Fitting a nanobody to a clostridial helix-turn-helix regulator

The site on this helix-turn-helix transcriptional regulator from Clostridium posed a problem of mixed chemistry. Leucines and isoleucines, which suit greasy partners, lay beside acidic side chains and loop backbone, which are costly to bury without hydrogen bonds. A binder had to serve both within a small area.

The target sequence: MKERVNLADNLRMYRAKNRLSQRELASISGISHRTIVDAEKSIKHRLSFERVLKLAEALDITLETLIVEKF

The starting nanobody, 126 residues long: QVQLVESGGGLVQAGGSLRLSCAASGRTSSVRSYGWFRQAQGKEREFVATIFLLSGSTYYTNSVKGRFTISRDDATNTVYLQMNSLKPEDTAIYYCAAKVRATGGVNLGPEGYDYWGQGTQVTVSS

The predicted pose of the binder on its target:
Amino acid sequence: MKERVNLADNLRMYRAKNRLSQRELASISGISHRTIVDAEKSIKHRLSFERVLKLAEALDITLETLIVEKF
Amino acid sequence: QVQLVESGGGLVQAGGSLRLSCAASGRTSSVRSYGWFRQAQGKEREFVATIFLLSGSTYYTNSVKGRFTISRDDATNTVYLQMNSLKPEDTAIYYCAAKVRATGGVNLGPEGYDYWGQGTQVTVSS
């Protein structure tokens, strides 16, 4: 069974690489702290395209890097 | 390959306003974000504000929130910093910077920006 790396996993990983708390990422991206917490838990909250874009910019990665699932 | 030229600096009394401009030319289609930095005499260059070009989102250092506004005119590739309610501690050389690389690391530090302007002096007297 291949292990999936998804948006939630990428978000946690790149936030950690940037040494940002969830609250700091919220501040930089303009996205609410709760939305970031929920997104990192892989809860069934679908992020809008605009929110994913803001997260990628705040993490200084490409949109593709943030959203591409890896096996 | 991106050239940045700042203008609009000068001497202003505390409580006053200035608008800085940064004219961008060259391969500007590759720019991911523009930022403003400042350097006071004897201090390190510090982050002031950034605008992310895909979303239009902006972010500010705490000491300028509510007083400074970064914006961009798409038609002219000009980035602005509107500075209101200026304080003597805002005195510095202000630099425009452009990021063209996604580094996955330091996002808001000076090392995260690839191209820099020459700077423009802002002096706020009491």

All structures and binding effects described here were computed, with none measured at the bench. Numbering runs sequentially along each chain, without an antibody scheme. Mutations always refer to the binder, and each step was made on the running best and compared with it.

The first step was G104Q, at a CDR3 glycine whose backbone hydrogen-bonded to the backbone of target D60. It ranked worse, and the model could not place the binder reliably. Such a close approach between main chains may leave little room for a side chain.

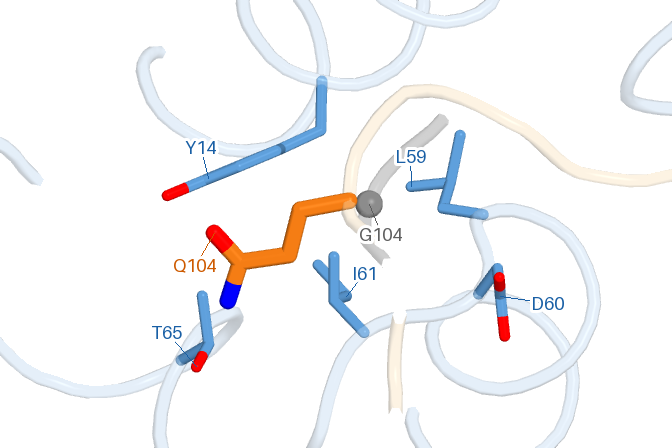
G104Q near target L59, D60 and I61, with the old side chain in gray, the new one in orange and target residues in blue. The close-ups each come from a single predicted structure, whose polar contacts are dashed; the text follows the consensus of the predictions, so the two can differ.

K99R/V106F changed two CDR3 residues: K99 formed a salt bridge with target D60, while V106 only grazed target N18 and D60. The predicted effect was strongly negative, with no dependable binding geometry. Arginine kept the charge, so its different shape or the phenylalanine's bulk may have been responsible.

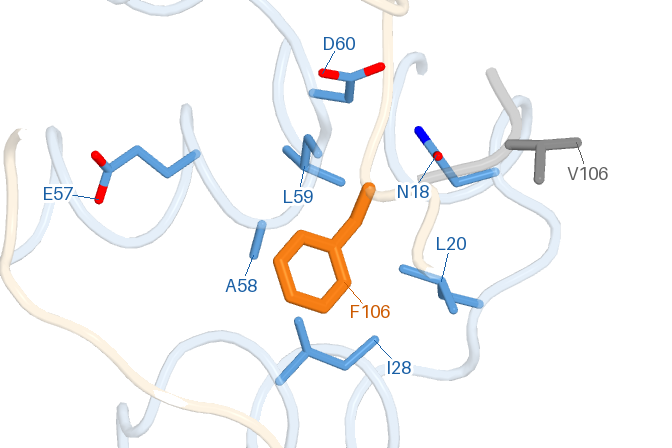
V106F, overlaid on the earlier pose, near target N18, L59 and D60.

K99R/N107Y paired the same arginine with a change at CDR3 N107, which hydrogen-bonded to the backbone of target A58. This ranked far lower, and the pose was uncertain. Tyrosine could hardly reproduce a short amide's bond, though the arginine was a suspect in both pairs.

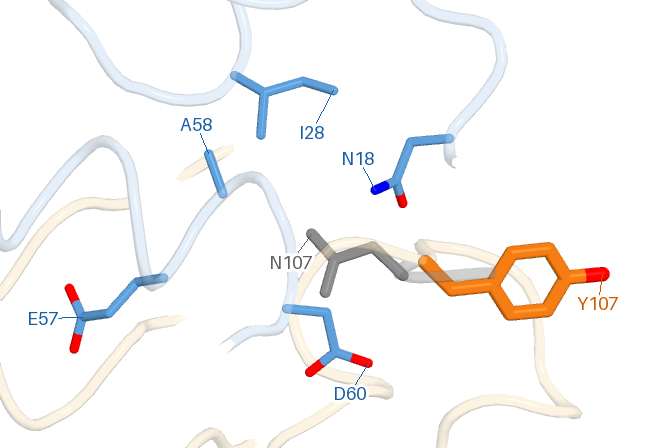
N107Y, overlaid on the earlier pose, near target E57, A58 and D60.

Y59V replaced the CDR2 tyrosine that rested against target S27 and I28. The mutation was expected to hurt, and no convincing complex emerged. Valine is hydrophobic but probably too short to cover the same surface.

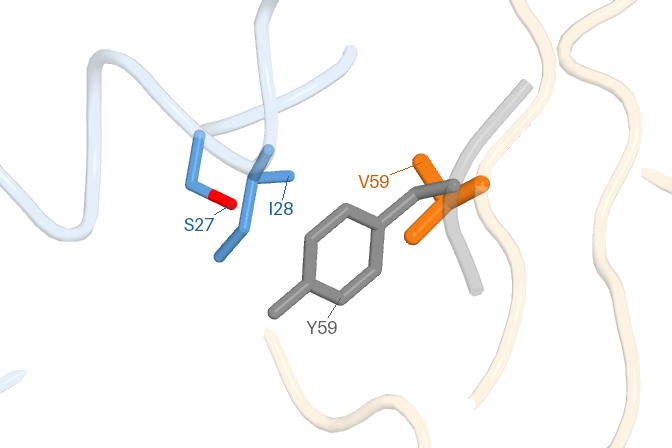
Y59V beside target S27 and I28.

R32Y/Y59L/R101N altered that tyrosine along with CDR1 R32, which hydrogen-bonded to the backbone of target I61, and CDR3 R101, which brushed target D60. The variant ranked much worse and lacked a trustworthy pose. Losing both the ring and two positive charges near an acidic site could explain this.

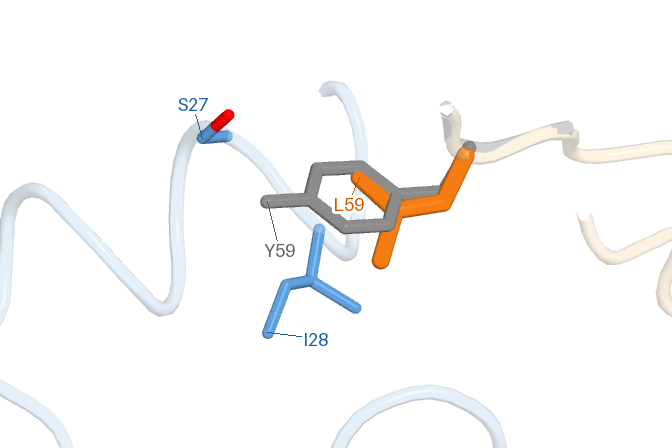
Y59L, overlaid on the earlier pose, beside target S27 and I28.

R32F/Y59P again changed the arginine bonded to target I61 and the tyrosine on target S27 and I28. The predicted effect was negative, with the binder's placement unresolved. Phenylalanine cannot donate the arginine's hydrogen bond, and proline may have distorted the strand as well as removing the ring.

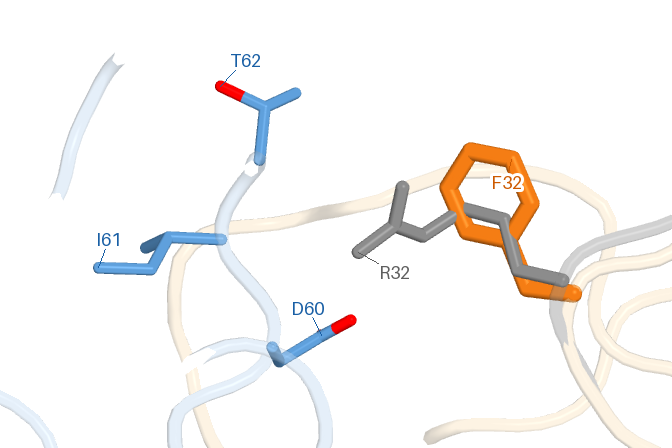
R32F near target D60, I61 and T62.

L54G removed a CDR2 side chain that leaned on target L53, at a residue whose backbone hydrogen-bonded to target E57. It ranked far better and became the running best. Glycine kept the backbone bond and gave up the hydrophobic contact. The contacts alone did not explain the gain, but glycine's flexibility may have let the loop settle more comfortably around the glutamate.

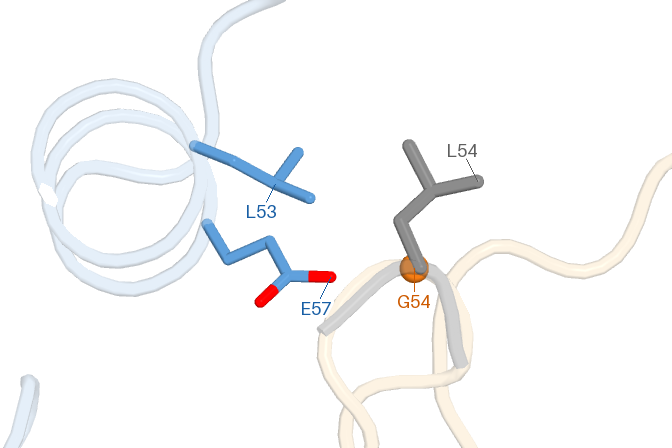
L54G beside target L53 and E57.

F52Y added a hydroxyl to the CDR2 ring lying against target I28 and E57. The design ranked far lower, and its pose was unreliable. In these surroundings, the hydroxyl may have been hard to accommodate.

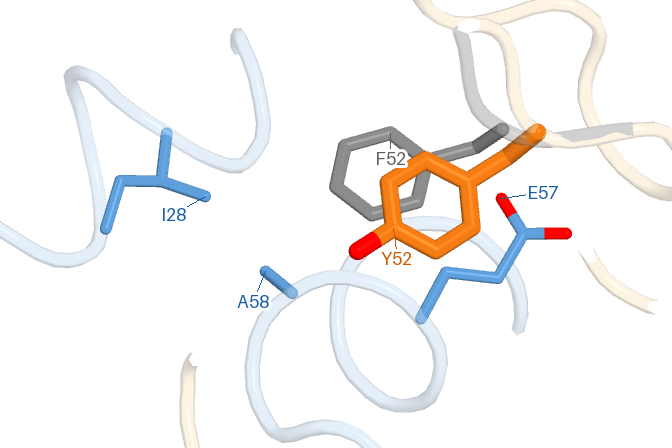
F52Y near target I28, E57 and A58.

F52Y/R101L combined that change to the ring on target I28 and E57 with a leucine replacing the arginine that skimmed target D60. The predicted effect was again strongly negative. Y52 touched target E57 but no longer I28, and L101 remained marginal. Binder G104 also lost a backbone hydrogen bond to target N18 that was present in the running best, suggesting that CDR3 had shifted.

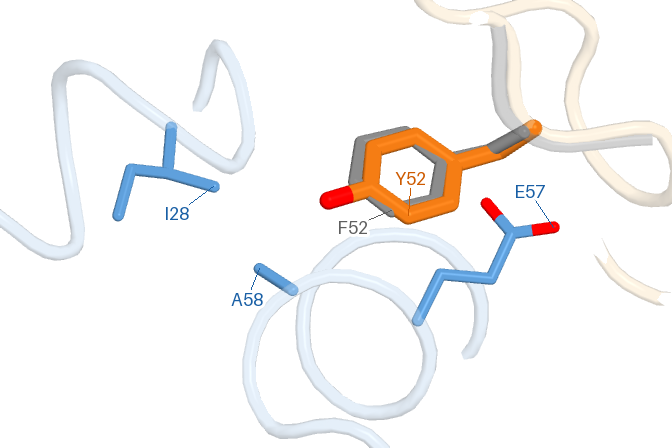
F52Y in the F52Y/R101L variant, near target I28, E57 and A58.

F52Y/G105Y/L108F joined the same ring change to two CDR3 mutations. G105 had only brushed target K17 and N18, and L108 sat against target I28. The combination ranked higher, and all three were carried forward. Y105 lay against target K17, F108 covered I28, Y52 touched only E57, and binder V106 gained packing against target N18. An aromatic face suits a lysine's long carbon chain, and F108 may have made up for Y52 leaving the isoleucine. Since F52Y alone had ranked far lower, the benefit probably depended on one or both CDR3 changes.

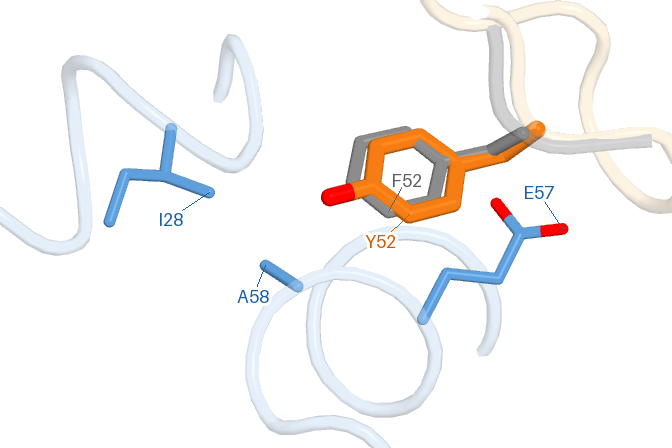
F52Y in the F52Y/G105Y/L108F variant, near target I28, E57 and A58.

K99S/T103L/Y105H changed three CDR3 residues. K99 by now made only slight contact with target D60, T103 hydrogen-bonded to D60 through both backbone and side chain, and Y105 rested on target K17. The set ranked far worse, with no credible pose. Leucine's lack of a hydroxyl for the aspartate was one plausible cause among the three changes.

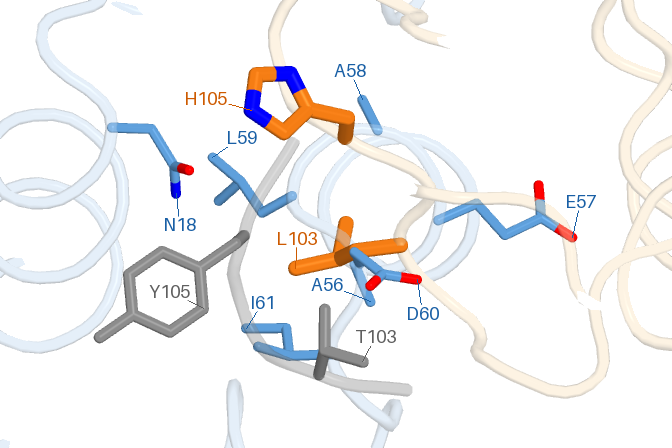
T103L and Y105H, overlaid on the earlier pose, near target N18, L59 and D60.

S55R/G104W/Y105L reached into both main contact loops. In CDR2, S55 nestled against target L53 and K54 and hydrogen-bonded to E57. G104 made backbone bonds to target N18 and D60, and Y105 covered target K17. The mutations were expected to hurt badly, and the model found no reliable arrangement. Large side chains at two closely fitted positions probably caused crowding.

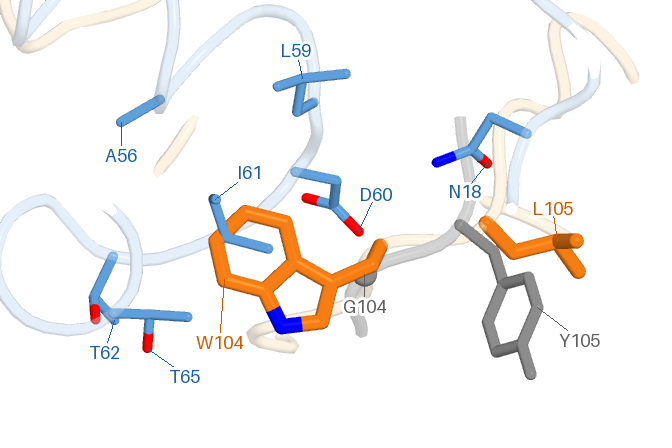
G104W and Y105L, overlaid on the earlier pose, near target N18, D60 and I61.

S55I/V106L replaced the serine bonded to target E57 and the valine that touched target N18 and L59, with a backbone bond to N18. It ranked much lower, leaving the pose in doubt. Isoleucine removed a hydroxyl suited to the glutamate, and leucine may have overfilled the valine's space.

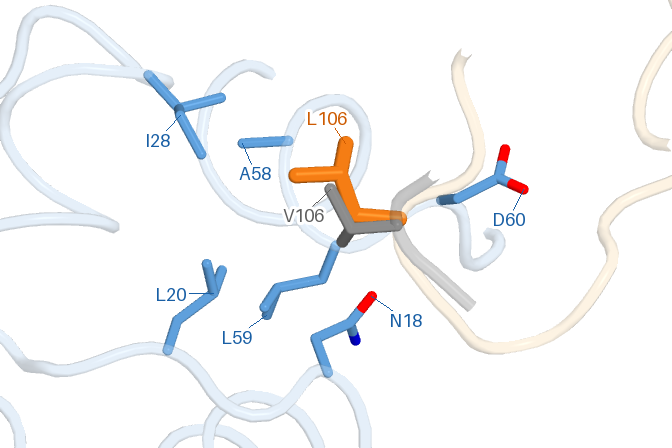
V106L near target N18, L20 and L59.

S57T/A102L enlarged two small residues. CDR2 S57 hydrogen-bonded to the backbone of target S29 and touched target K54, while CDR3 A102 contacted target I61. The predicted effect was positive, and the pair entered the running best. T57 rested against target S29 without the hydrogen bond, and L102 spread across target D60, I61 and T62. Binder R32 lost its bond to target I61 and a salt bridge to D60, and binder T103 lost its bond to D60's backbone. Broader nonpolar coverage may have outweighed those losses, although neither mutation was tried alone.

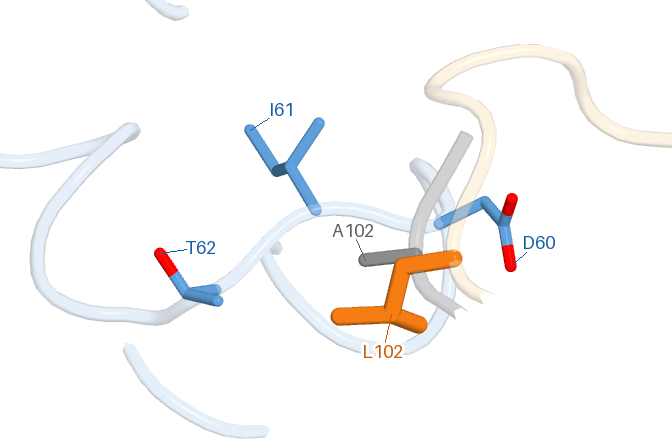
A102L beside target D60, I61 and T62.

Y52H/S55Y/L102V changed the ring on target E57, the serine bonded to that glutamate, and the leucine spanning target D60 to T62. The result ranked far worse and could not be positioned with confidence. Tyrosine may have been too big for the serine's place, while the other two changes offered less packing surface.

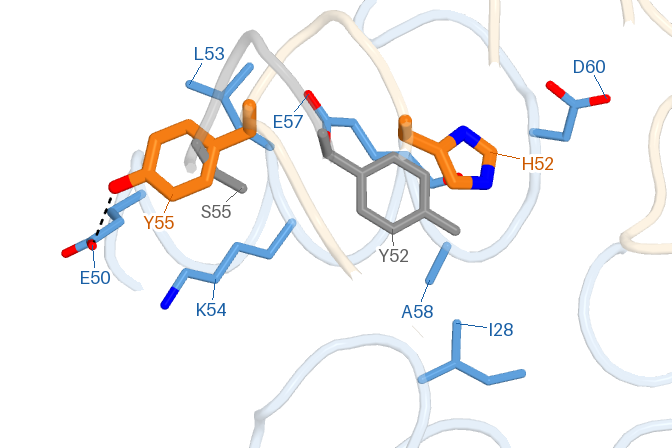
S55Y and Y52H near target L53, K54 and E57.

S55W/Y59T swapped the serine beside target L53, K54 and E57 and the tyrosine on target S27 and I28. The predicted effect was heavily negative, without a well-defined complex. The pair probably added bulk where space was tight and removed it where it was useful.

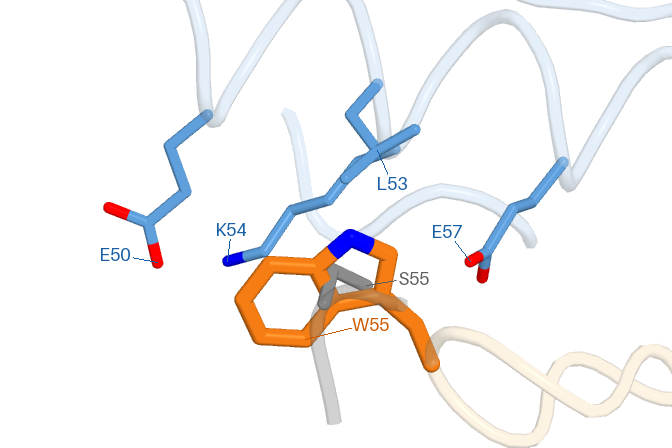
S55W near target L53, K54 and E57.

Y59N/G104Y replaced the same tyrosine on target S27 and I28, along with the glycine bonded to target N18 and D60. It ranked far lower, with an uncertain pose. Both changes echoed earlier single mutations that had ranked worse, so either could have contributed.

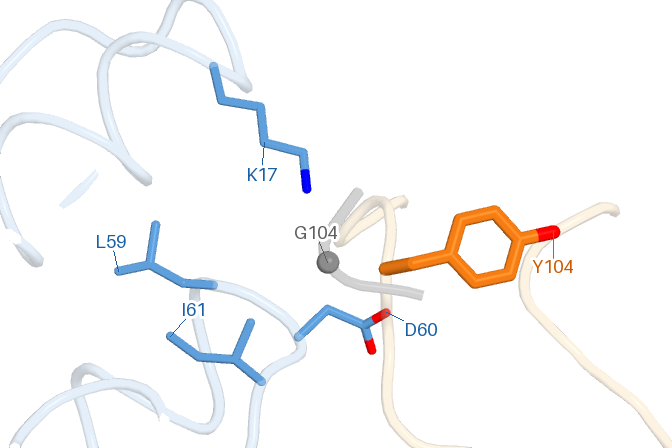
G104Y, overlaid on the earlier pose, near target K17, L59 and D60.

The best design overall carried F52Y/L54G/S57T/A102L/G105Y/L108F. It ranked far better than the start, and its interface was predicted with confidence.

The final sequence: QVQLVESGGGLVQAGGSLRLSCAASGRTSSVRSYGWFRQAQGKEREFVATIYLGSGTTYYTNSVKGRFTISRDDATNTVYLQMNSLKPEDTAIYYCAAKVRLTGYVNFGPEGYDYWGQGTQVTVSS

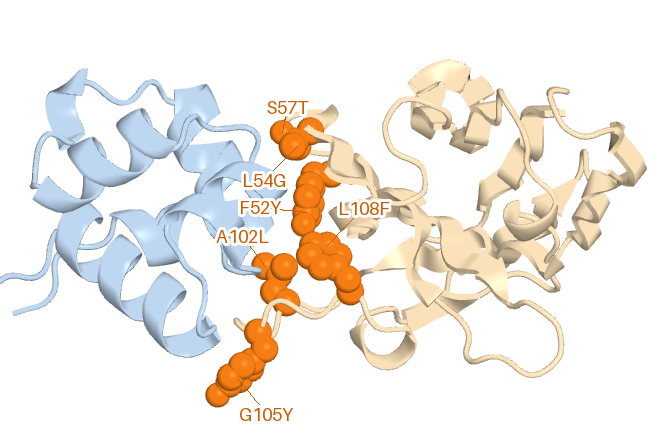
The final complex, with the target in pale blue, the binder in pale orange and side chains that differ from the start as orange spheres.

The predictions favored small residues and backbone hydrogen bonds around the target's two acids. Target E57 was best served by binder G54 and S55. Target D60 was held by the hydroxyl of binder T103, the backbones of T103 and G104, and a salt bridge from K99. Binder G104 and V106 also made backbone bonds to target N18.

Around these polar anchors, the predictions favored larger packing side chains: binder Y59 and F108 on target I28, Y105 on target K17, and L102 across target D60 to T62, with T57 against target S29. Binder Y52, on target E57, was favored only alongside the aromatic changes in CDR3.

The changes to avoid, by these predictions, were restoring leucine at binder position 54, giving G104 a side chain and removing the ring at Y59. Enlarging binder S55 or V106, or replacing K99, also accompanied lower rankings every time, though always together with other mutations.